A binder for RimI, the ribosomal protein S18 acetylase from Bacillota, faces a chemically mixed site. Nonpolar side chains from helices and strands lie beside charged residues and loops with exposed backbone, so the binder has to cover greasy surface while giving polar groups suitable partners. All structures and binding effects described here are computed, not measured, and may be mistaken.

Target sequence: MRVIEKATAKDKDDVLKLYKAQLGREYCPWNEYYPTMEEIDFDLSRDALLVMREDGKIIAAISIDDDDSVNNLECWTDELQPGGELSRLAVSPDCQGKGFAKAMIEKGLEELKNRSYKSLHFLVNRNNLKALKCYSAFPFNKVGECELYEQPMLCYEMEL

Starting binder sequence: MSFEELASEMSPEFSKKFLRLMELAENGDDEEEFEELLEELAEEANEDDKLLFMYFLIFYFQP

This is the structural model for those sequences.
């Protein structure tokens, strides 16, 4: 039986194992320093870690992210607050091609809407010109600039 | 991040072009091919492919 549900503290070790199983996969920027139990604890403290469980095993995860350093930027559109993020998407390497990443994204979007988030917001380094070109193909709104994590950022927003 | 999984969930023809686009993004030699391929992907995306493409871009390029 397969279900998507909010994780609890008893799931912490299994979620960490799922994250670590991503390391070294192609196009995966994660490493031994991120994600860790710190991120898992933060997500659990907000009931914001969603897992897919099949026959008692965690096979996918996604988080509703809520970073005050991003949230508190002045550039976001007032009518579209609160804005949020989806983060830390993982699917077990043993479960590829079954639509589970899409299912987790859809469930995460549903949860954002249930929590009355009105937008997604995200940042990108302004010097990443290929990223900016890709973003121009989508209805993402560039609404500002900032410096965060010692990088020059553009601030993007999309209505939910 | 399960980027390979996102690509594997896209429709097959879309996925091939998407993975080529990402190769060009990382290895960057042919700006014209990159832009043409991006335009093709934007035109061809069904709703599911568009969702997966959009979130891949957000996840992949975040700082």
């Amino acid at each position: 039986m397969r279900v998507i549900e909010k994780a609890t503290a008893k799931d912490k070790d299994d979620v960490l194992k799922l994250y670590k199983a991503q390391l070294g996969r192609e196009y995966c920027p994660w490493n031994e320093y991120y994600p860790t139990m710190e991120e898992i604890d933060f997500d659990l403290s907000r009931d914001a870690l969603l897992v897919m469980r099949e026959d008692g095993k965690i096979i996918a995860a996604i988080s509703i992210d809520d970073d005050d350093s991003v949230n508190n930027l002045e550039c976001w559109t007032d009518e579209l607050q609160p804005g949020g993020e989806l983060s830390r998407l993982a699917v077990s390497p043993d479960c590829q091609g079954k639509g589970f990443a899409k299912a987790m994204i859809e469930k995460g979007l549903e949860e954002l809407k249930n929590r009355s988030y009105k937008s997604l917001h995200f940042l990108v380094n302004r010097n990443n010109l290929k990223a900016l070109k890709c973003y121009s193909a989508f209805p993402f709104n560039k609404v500002g600039e900032c410096e965060l994590y010692e990088q020059p950022m553009l601030c993007y927003e999309m209505e939910l | 991040m399960s980027f390979e999984e996102l690509a594997s969930e896209m429709s097959p023809e879309f996925s091939k072009k998407f993975l080529r686009l990402m190769e060009l993004a990382e290895n960057g030699d042919d700006e014209e091919e990159f832009e043409e391929l991006l335009e093709e992907l934007a035109e061809e995306a069904n709703e599911d492919d568009k969702l997966l493409f959009m979130y891949f871009l957000i996840f992949y390029f975040q700082p």

The starting design, a 63-residue minibinder, is the first lead. Its first helix meets the target loops around R25 and G97, its middle helices reach target Y27 and K130 to A137, and its fourth helix lies across target I105, F122 and F138. Each candidate is made from the current lead and compared with it.

## Candidate 1

The swaps are E to M at position 4, E to Q at 23 and Y to R at 55. By the model's reckoning, this is a far weaker binder, and it is set aside. No reliable pose emerges. In the lead, binder E4 pairs with target R25, and binder Y55 lies against target L86, I105, L109 and L120. A charge among those hydrocarbons is a plausible cost, though the swaps cannot be separated.

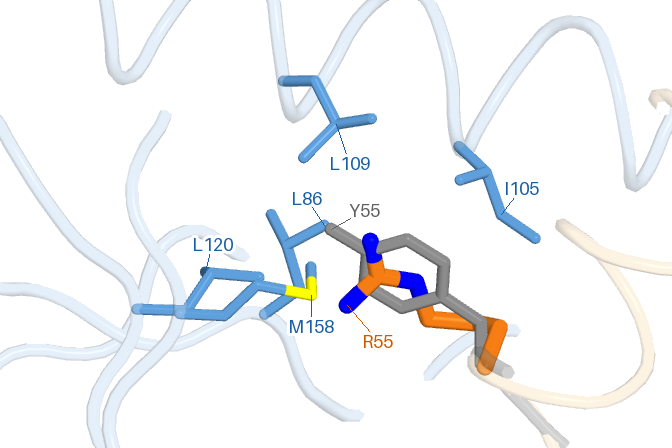
Y to R at position 55 near target L86, I105, L109 and L120, with the old side chain gray, the new one orange and target residues blue. Only one of the repeated predictions is pictured each time, with dashes for its possible hydrogen bonds; the text goes by what most predictions agree on, which may be fewer bonds.

## Candidate 2

M to L at position 22 reads as a probable gain in affinity, and becomes the current lead. Both side chains rest on target Y27 from the second helix. Leucine is less flexible and may cost less to hold against the ring. Elsewhere, binder S2 gains a hydrogen bond to the backbone of target E26.

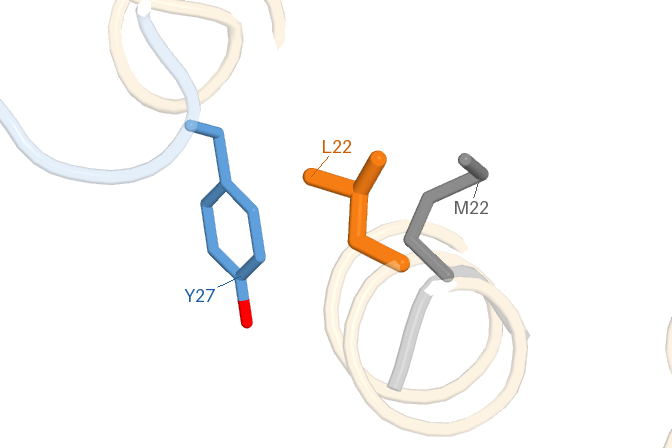
M to L at position 22 beside target Y27.

## Candidate 3

Combining F to L at position 3, E to Y at 5 and F to V at 59 probably makes no difference to binding, so the lead stands. Binder L3 keeps target Y27 and adds a backbone hydrogen bond to it. Binder Y5 replaces the salt bridge to target R25 with a hydrogen bond, while V59 hardly reaches target L86. Gains and losses may cancel.

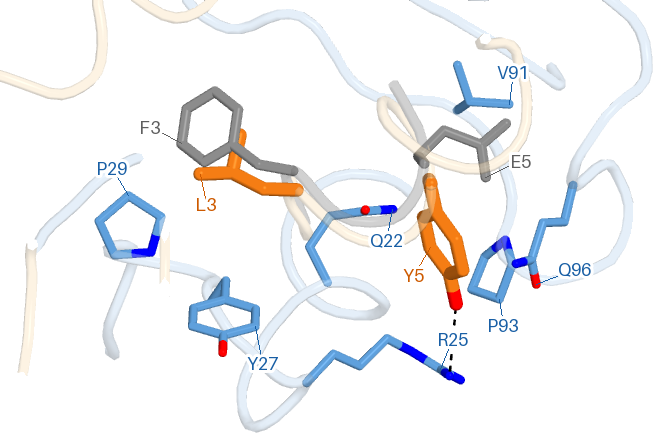
F to L at position 3 and E to Y at 5 near target R25, Y27 and Q96.

## Candidate 4

S to N at position 2 gives a weaker predicted binder and is dropped. Asparagine still touches target R25 but loses serine's hydrogen bond to the target E26 backbone, and binder E5 loses its salt bridge. The short hydroxyl seems to fit this loop better than a longer amide.

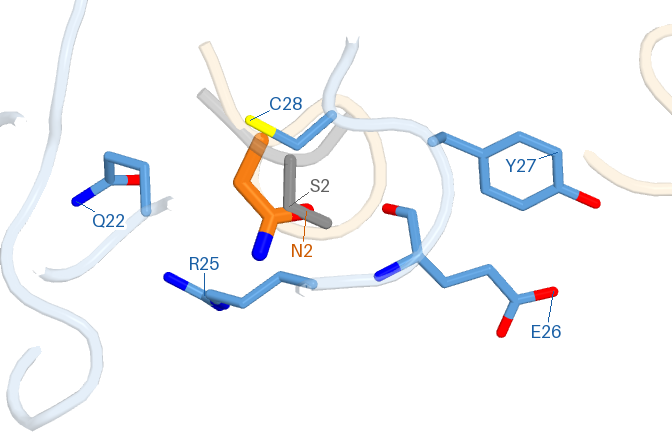
S to N at position 2 near target R25 and E26.

## Candidate 5

With E to M at position 9, E to R at 26 and F to Y at 61, the likely result is a large loss in affinity, and the lead is unchanged. Binder E9 hydrogen-bonds to the backbone of target F100, A101 and K102, and methionine loses these bonds. Binder Y61 keeps target A131 and Y135 but loses N128, K130 and C134. Binder R26 stays on target Y27.

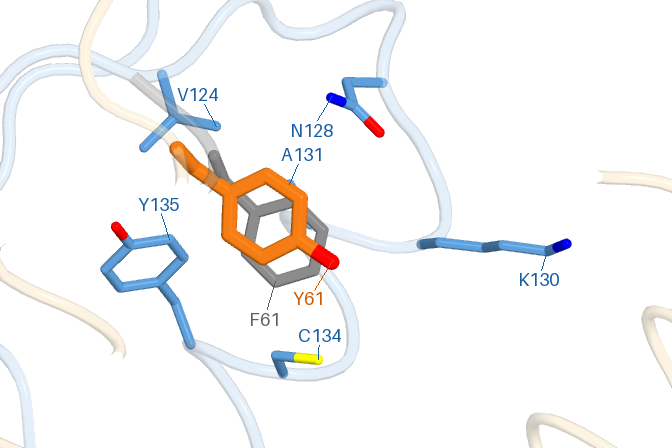
F to Y at position 61 near target N128, A131 and Y135.

## Candidate 6

E to D at position 9, L to F at 51 and Q to S at 62 probably leave binding as it is, and are not kept. Aspartate retains the backbone bonds and adds one to target G99, consistent with a carboxylate suiting the amides at this helix start. Binder F51 spreads onto target K102 and L109, and binder S62 bonds to the target L123 backbone, without net predicted benefit.

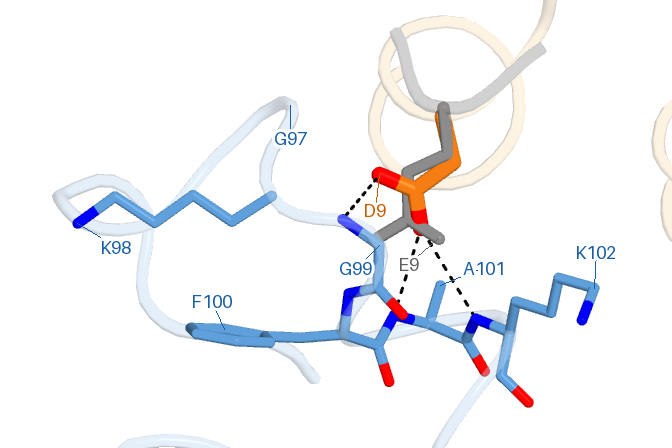
E to D at position 9 beside target G99 to K102.

## Candidate 7

The model rates L to E at position 38 a far weaker binder, so leucine stays. From the third helix, leucine lies against target K133 and C134, whereas glutamate only grazes them. Binder L24 also loses its backbone bond to target K130. In this lead, the swap appears to remove nonpolar contact without supplying a charge pair in return.

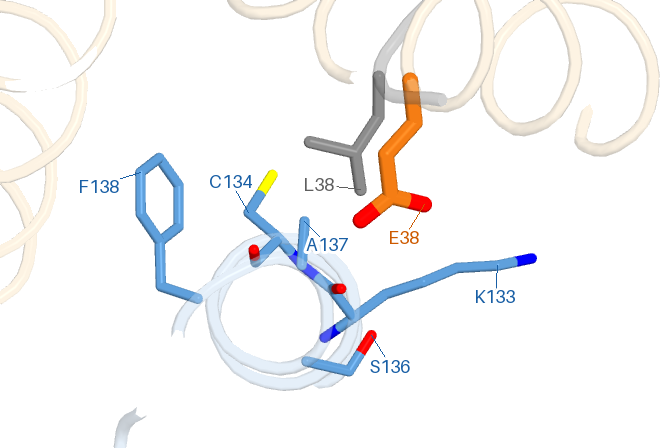
L to E at position 38 near target K133, C134 and A137.

## Candidate 8

F to Y at position 34, I to E at 58 and F to L at 61 together point to a large loss in affinity and are discarded. Binder Y34 bonds to the target K130 backbone but leaves C134. Binder E58 loses target F140 and puts a carboxylate against F122, probably a poor setting for charge. Binder L61 retains only target A131.

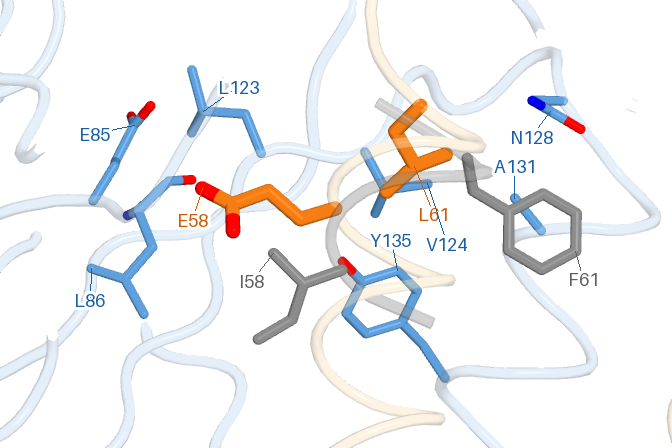
I to E at position 58 and F to L at 61 near target L123, A131 and Y135.

## Candidate 9

E to K at position 5 probably impairs binding, and the lead stands. Glutamate forms a salt bridge with target R25, while lysine bonds instead to the backbone of target P93 and C95. Those bonds apparently do not repay reversing the charge near an arginine.

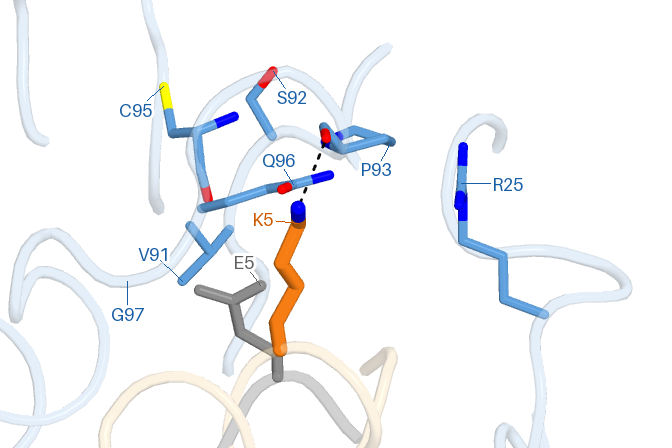
E to K at position 5 near target R25, P93 and C95.

## Candidate 10

This candidate carries E to K at position 9, F to Y at 34 and L to Y at 52. It is modelled as a far weaker binder and is dropped. Without a dependable pose, its contacts are unknown. Lysine cannot accept the backbone hydrogen bonds that binder E9 does, but either tyrosine could also disturb packing, at target C134 or K102.

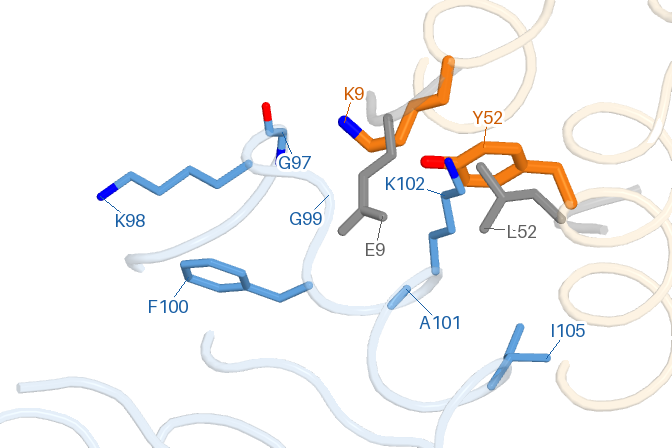
E to K at position 9 and L to Y at 52 near target G99 to K102.

## Candidate 11

For E to Y at position 5, L to K at 38 and Q to R at 62, the reading is a probable loss in affinity, and none is kept. Binder Y5 gives up the salt bridge to target R25, and binder K38 leaves target K133 and C134 for S136 and A137. A new salt bridge from binder R62 to target E85 seems insufficient compensation.

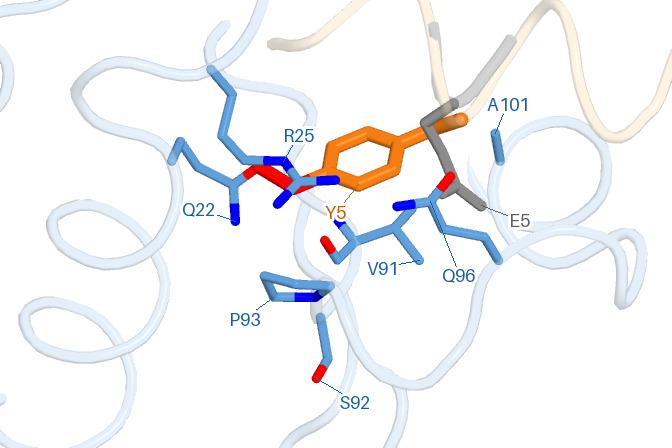
E to Y at position 5 near target Q22, R25 and V91.

## Candidate 12

E to Q at position 4, A to V at 42 and L to V at 57 probably improve binding, and this becomes the current lead. Binder Q4 removes a negative charge near target E26, and binder V42 reaches target A137 more fully. Binder V57 keeps target C134, Y135 and F138, though it loses F140 and a backbone bond. Less repulsion and closer packing may both contribute.

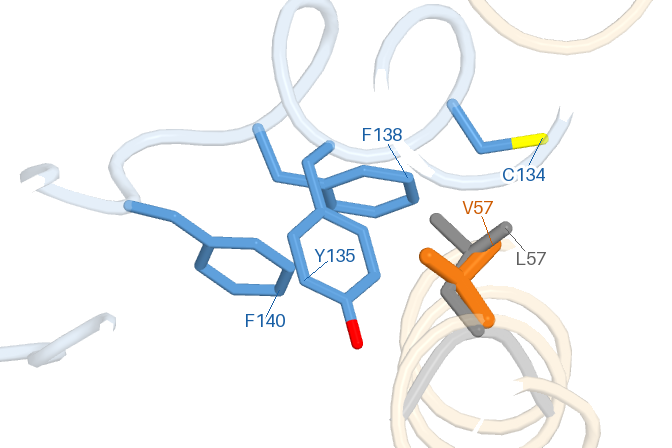
L to V at position 57 near target C134, Y135, F138 and F140.

## Candidate 13

With A to N at position 25, E to D at 26 and D to M at 48, predicted binding is far weaker, so the lead stands. Binder M48 touches target K102 but cannot form aspartate's salt bridge. The shorter binder D26 nearly loses target Y27, while binder N25 settles against target K130. The lost charge pair is one possible cause.

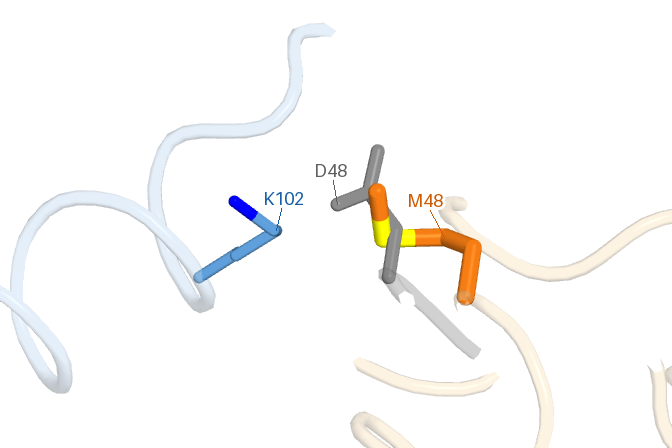
D to M at position 48 beside target K102.

## Candidate 14

E to Q at position 9, L to R at 52 and I to V at 58 likely bring a large loss in affinity and are set aside. The model finds no trustworthy pose. The swaps neutralize the carboxylate at the target's helix start, add positive charge where leucine met target K102, and shorten the side chain facing target F122 and F140. Any could matter.

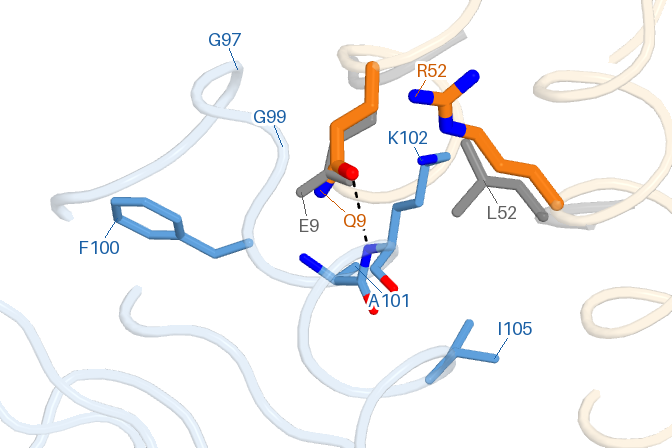
E to Q at position 9 and L to R at 52 near target A101 and K102.

## Candidate 15

F to D at position 34, K to I at 50 and F to Q at 61 probably impair binding severely, and the lead is retained. Both binder phenylalanines cover target K130 and C134. Binder D34 makes no lasting contact and Q61 shifts to target L123 and V124, plausibly leaving that helix face poorly covered. Binder I50 stays on target F138.

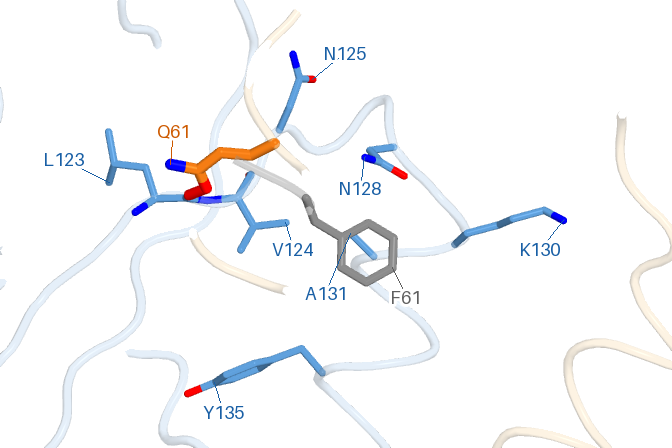
F to Q at position 61 near target L123, V124 and A131.

## Candidate 16

The swaps are L to F at position 51, Y to M at 55 and P to V at 63. The model makes this a stronger binder, and it becomes the current lead. Binder F51 extends to target K102 and L109, while M55 keeps target I105. Binder V63 touches target V124 and forms a backbone hydrogen bond with L123, perhaps using the amide hydrogen that proline lacks. F51 also appeared in the neutral candidate 6, and no swap can be credited alone.

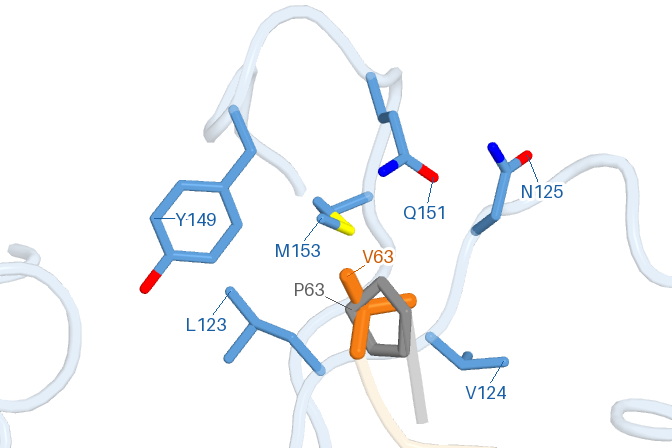
P to V at position 63 near target L123, V124, Y149 and M153.

## Candidate 17

M to F at position 54 reads as a probable large loss in affinity and is dropped. Both residues touch target F138, F140 and M158, so the contacts do little to explain it. A rigid ring may fit this pocket less well than a flexible, uncharged chain.

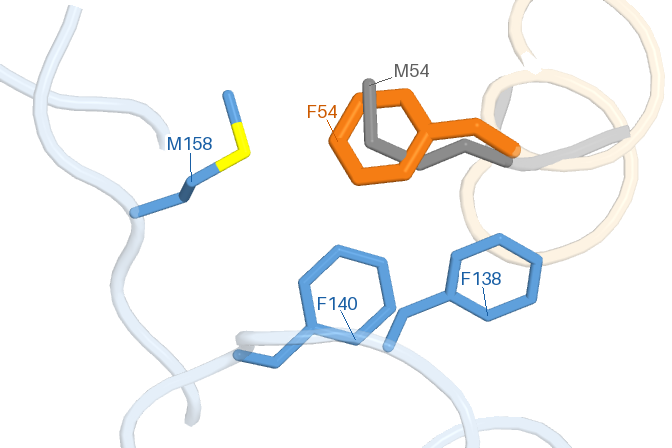
M to F at position 54 among target F138, F140 and M158.

## Candidate 18

E to A at position 5, M to R at 54 and F to M at 59 probably weaken binding, so the lead stands. Binder A5 loses the salt bridge to target R25. Binder R54 brings charge to target F138 and F140 and loses M158, while binder M59 loses target I105. Each is a plausible cost.

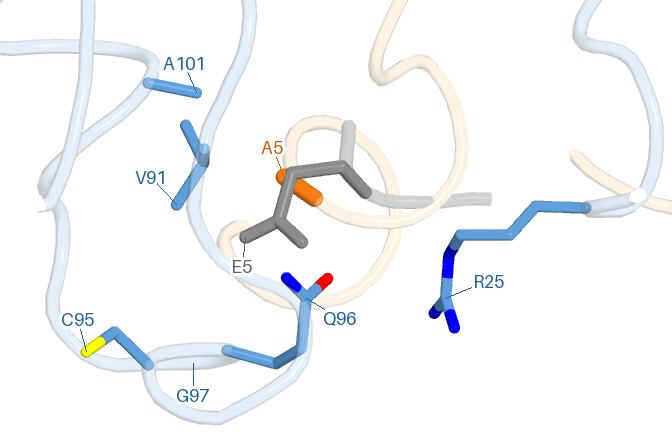
E to A at position 5 near target R25, V91 and Q96.

## Candidate 19

L to E at position 38, now made in the current lead, gives about as good a predicted binder and is not adopted. Glutamate keeps target C134, binder E39 forms a salt bridge with target K133, and binder V42 touches target A137. These neighbors may supply compensation that candidate 7 lacked, suggesting that this swap's cost depends on its surroundings.

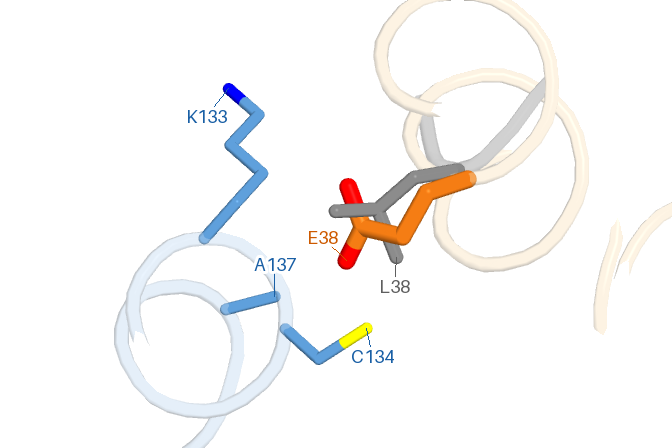
L to E at position 38 near target K133, C134 and A137.

## The final design

The best design is candidate 16, carrying binder Q4, L22, V42, F51, M55, V57 and V63. It is predicted to bind far better than the start, with a confidently modelled interface.

Final binder sequence: MSFQELASEMSPEFSKKFLRLLELAENGDDEEEFEELLEELVEEANEDDKFLFMMFVIFYFQV

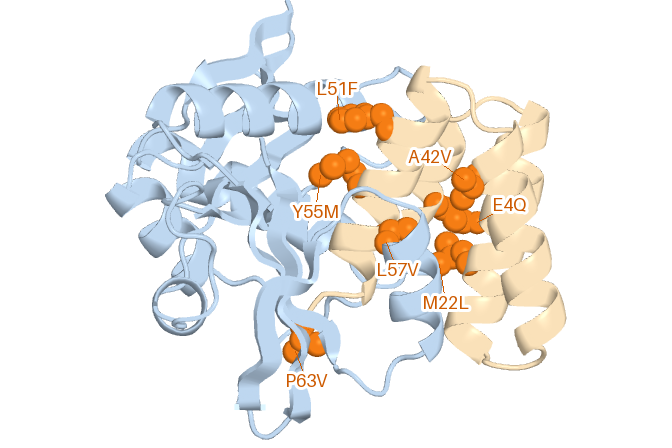
The final complex, with the target pale blue, the binder pale orange and side chains that differ from the start as orange spheres.

The predictions favor a nonpolar fourth helix flanked by specific polar contacts. Binder F51, M55 and F59 cover target I105, while M54, V57 and I58 meet the aromatic patch of target F122, F138 and F140. Methionine is preferred to phenylalanine at position 54. Binder F34 and F61 cover target K130 and C134, L22 suits target Y27, and V63 adds backbone pairing with target L123.

Among the binder's polar positions, the predictions favor serine at 2, glutamate at 5 for target R25, a carboxylate at 9 for the target F100 to K102 backbone, and aspartate at 48 for target K102. Leucine is the safer choice at 38. They disfavor lysine at 5, charge at 54, 55 or 58, and replacing either phenylalanine at 34 or 61. The evidence is most direct at positions 2, 5, 22, 38 and 54, where swaps were tried alone; the other preferences are inferred from combined swaps and modelled contacts.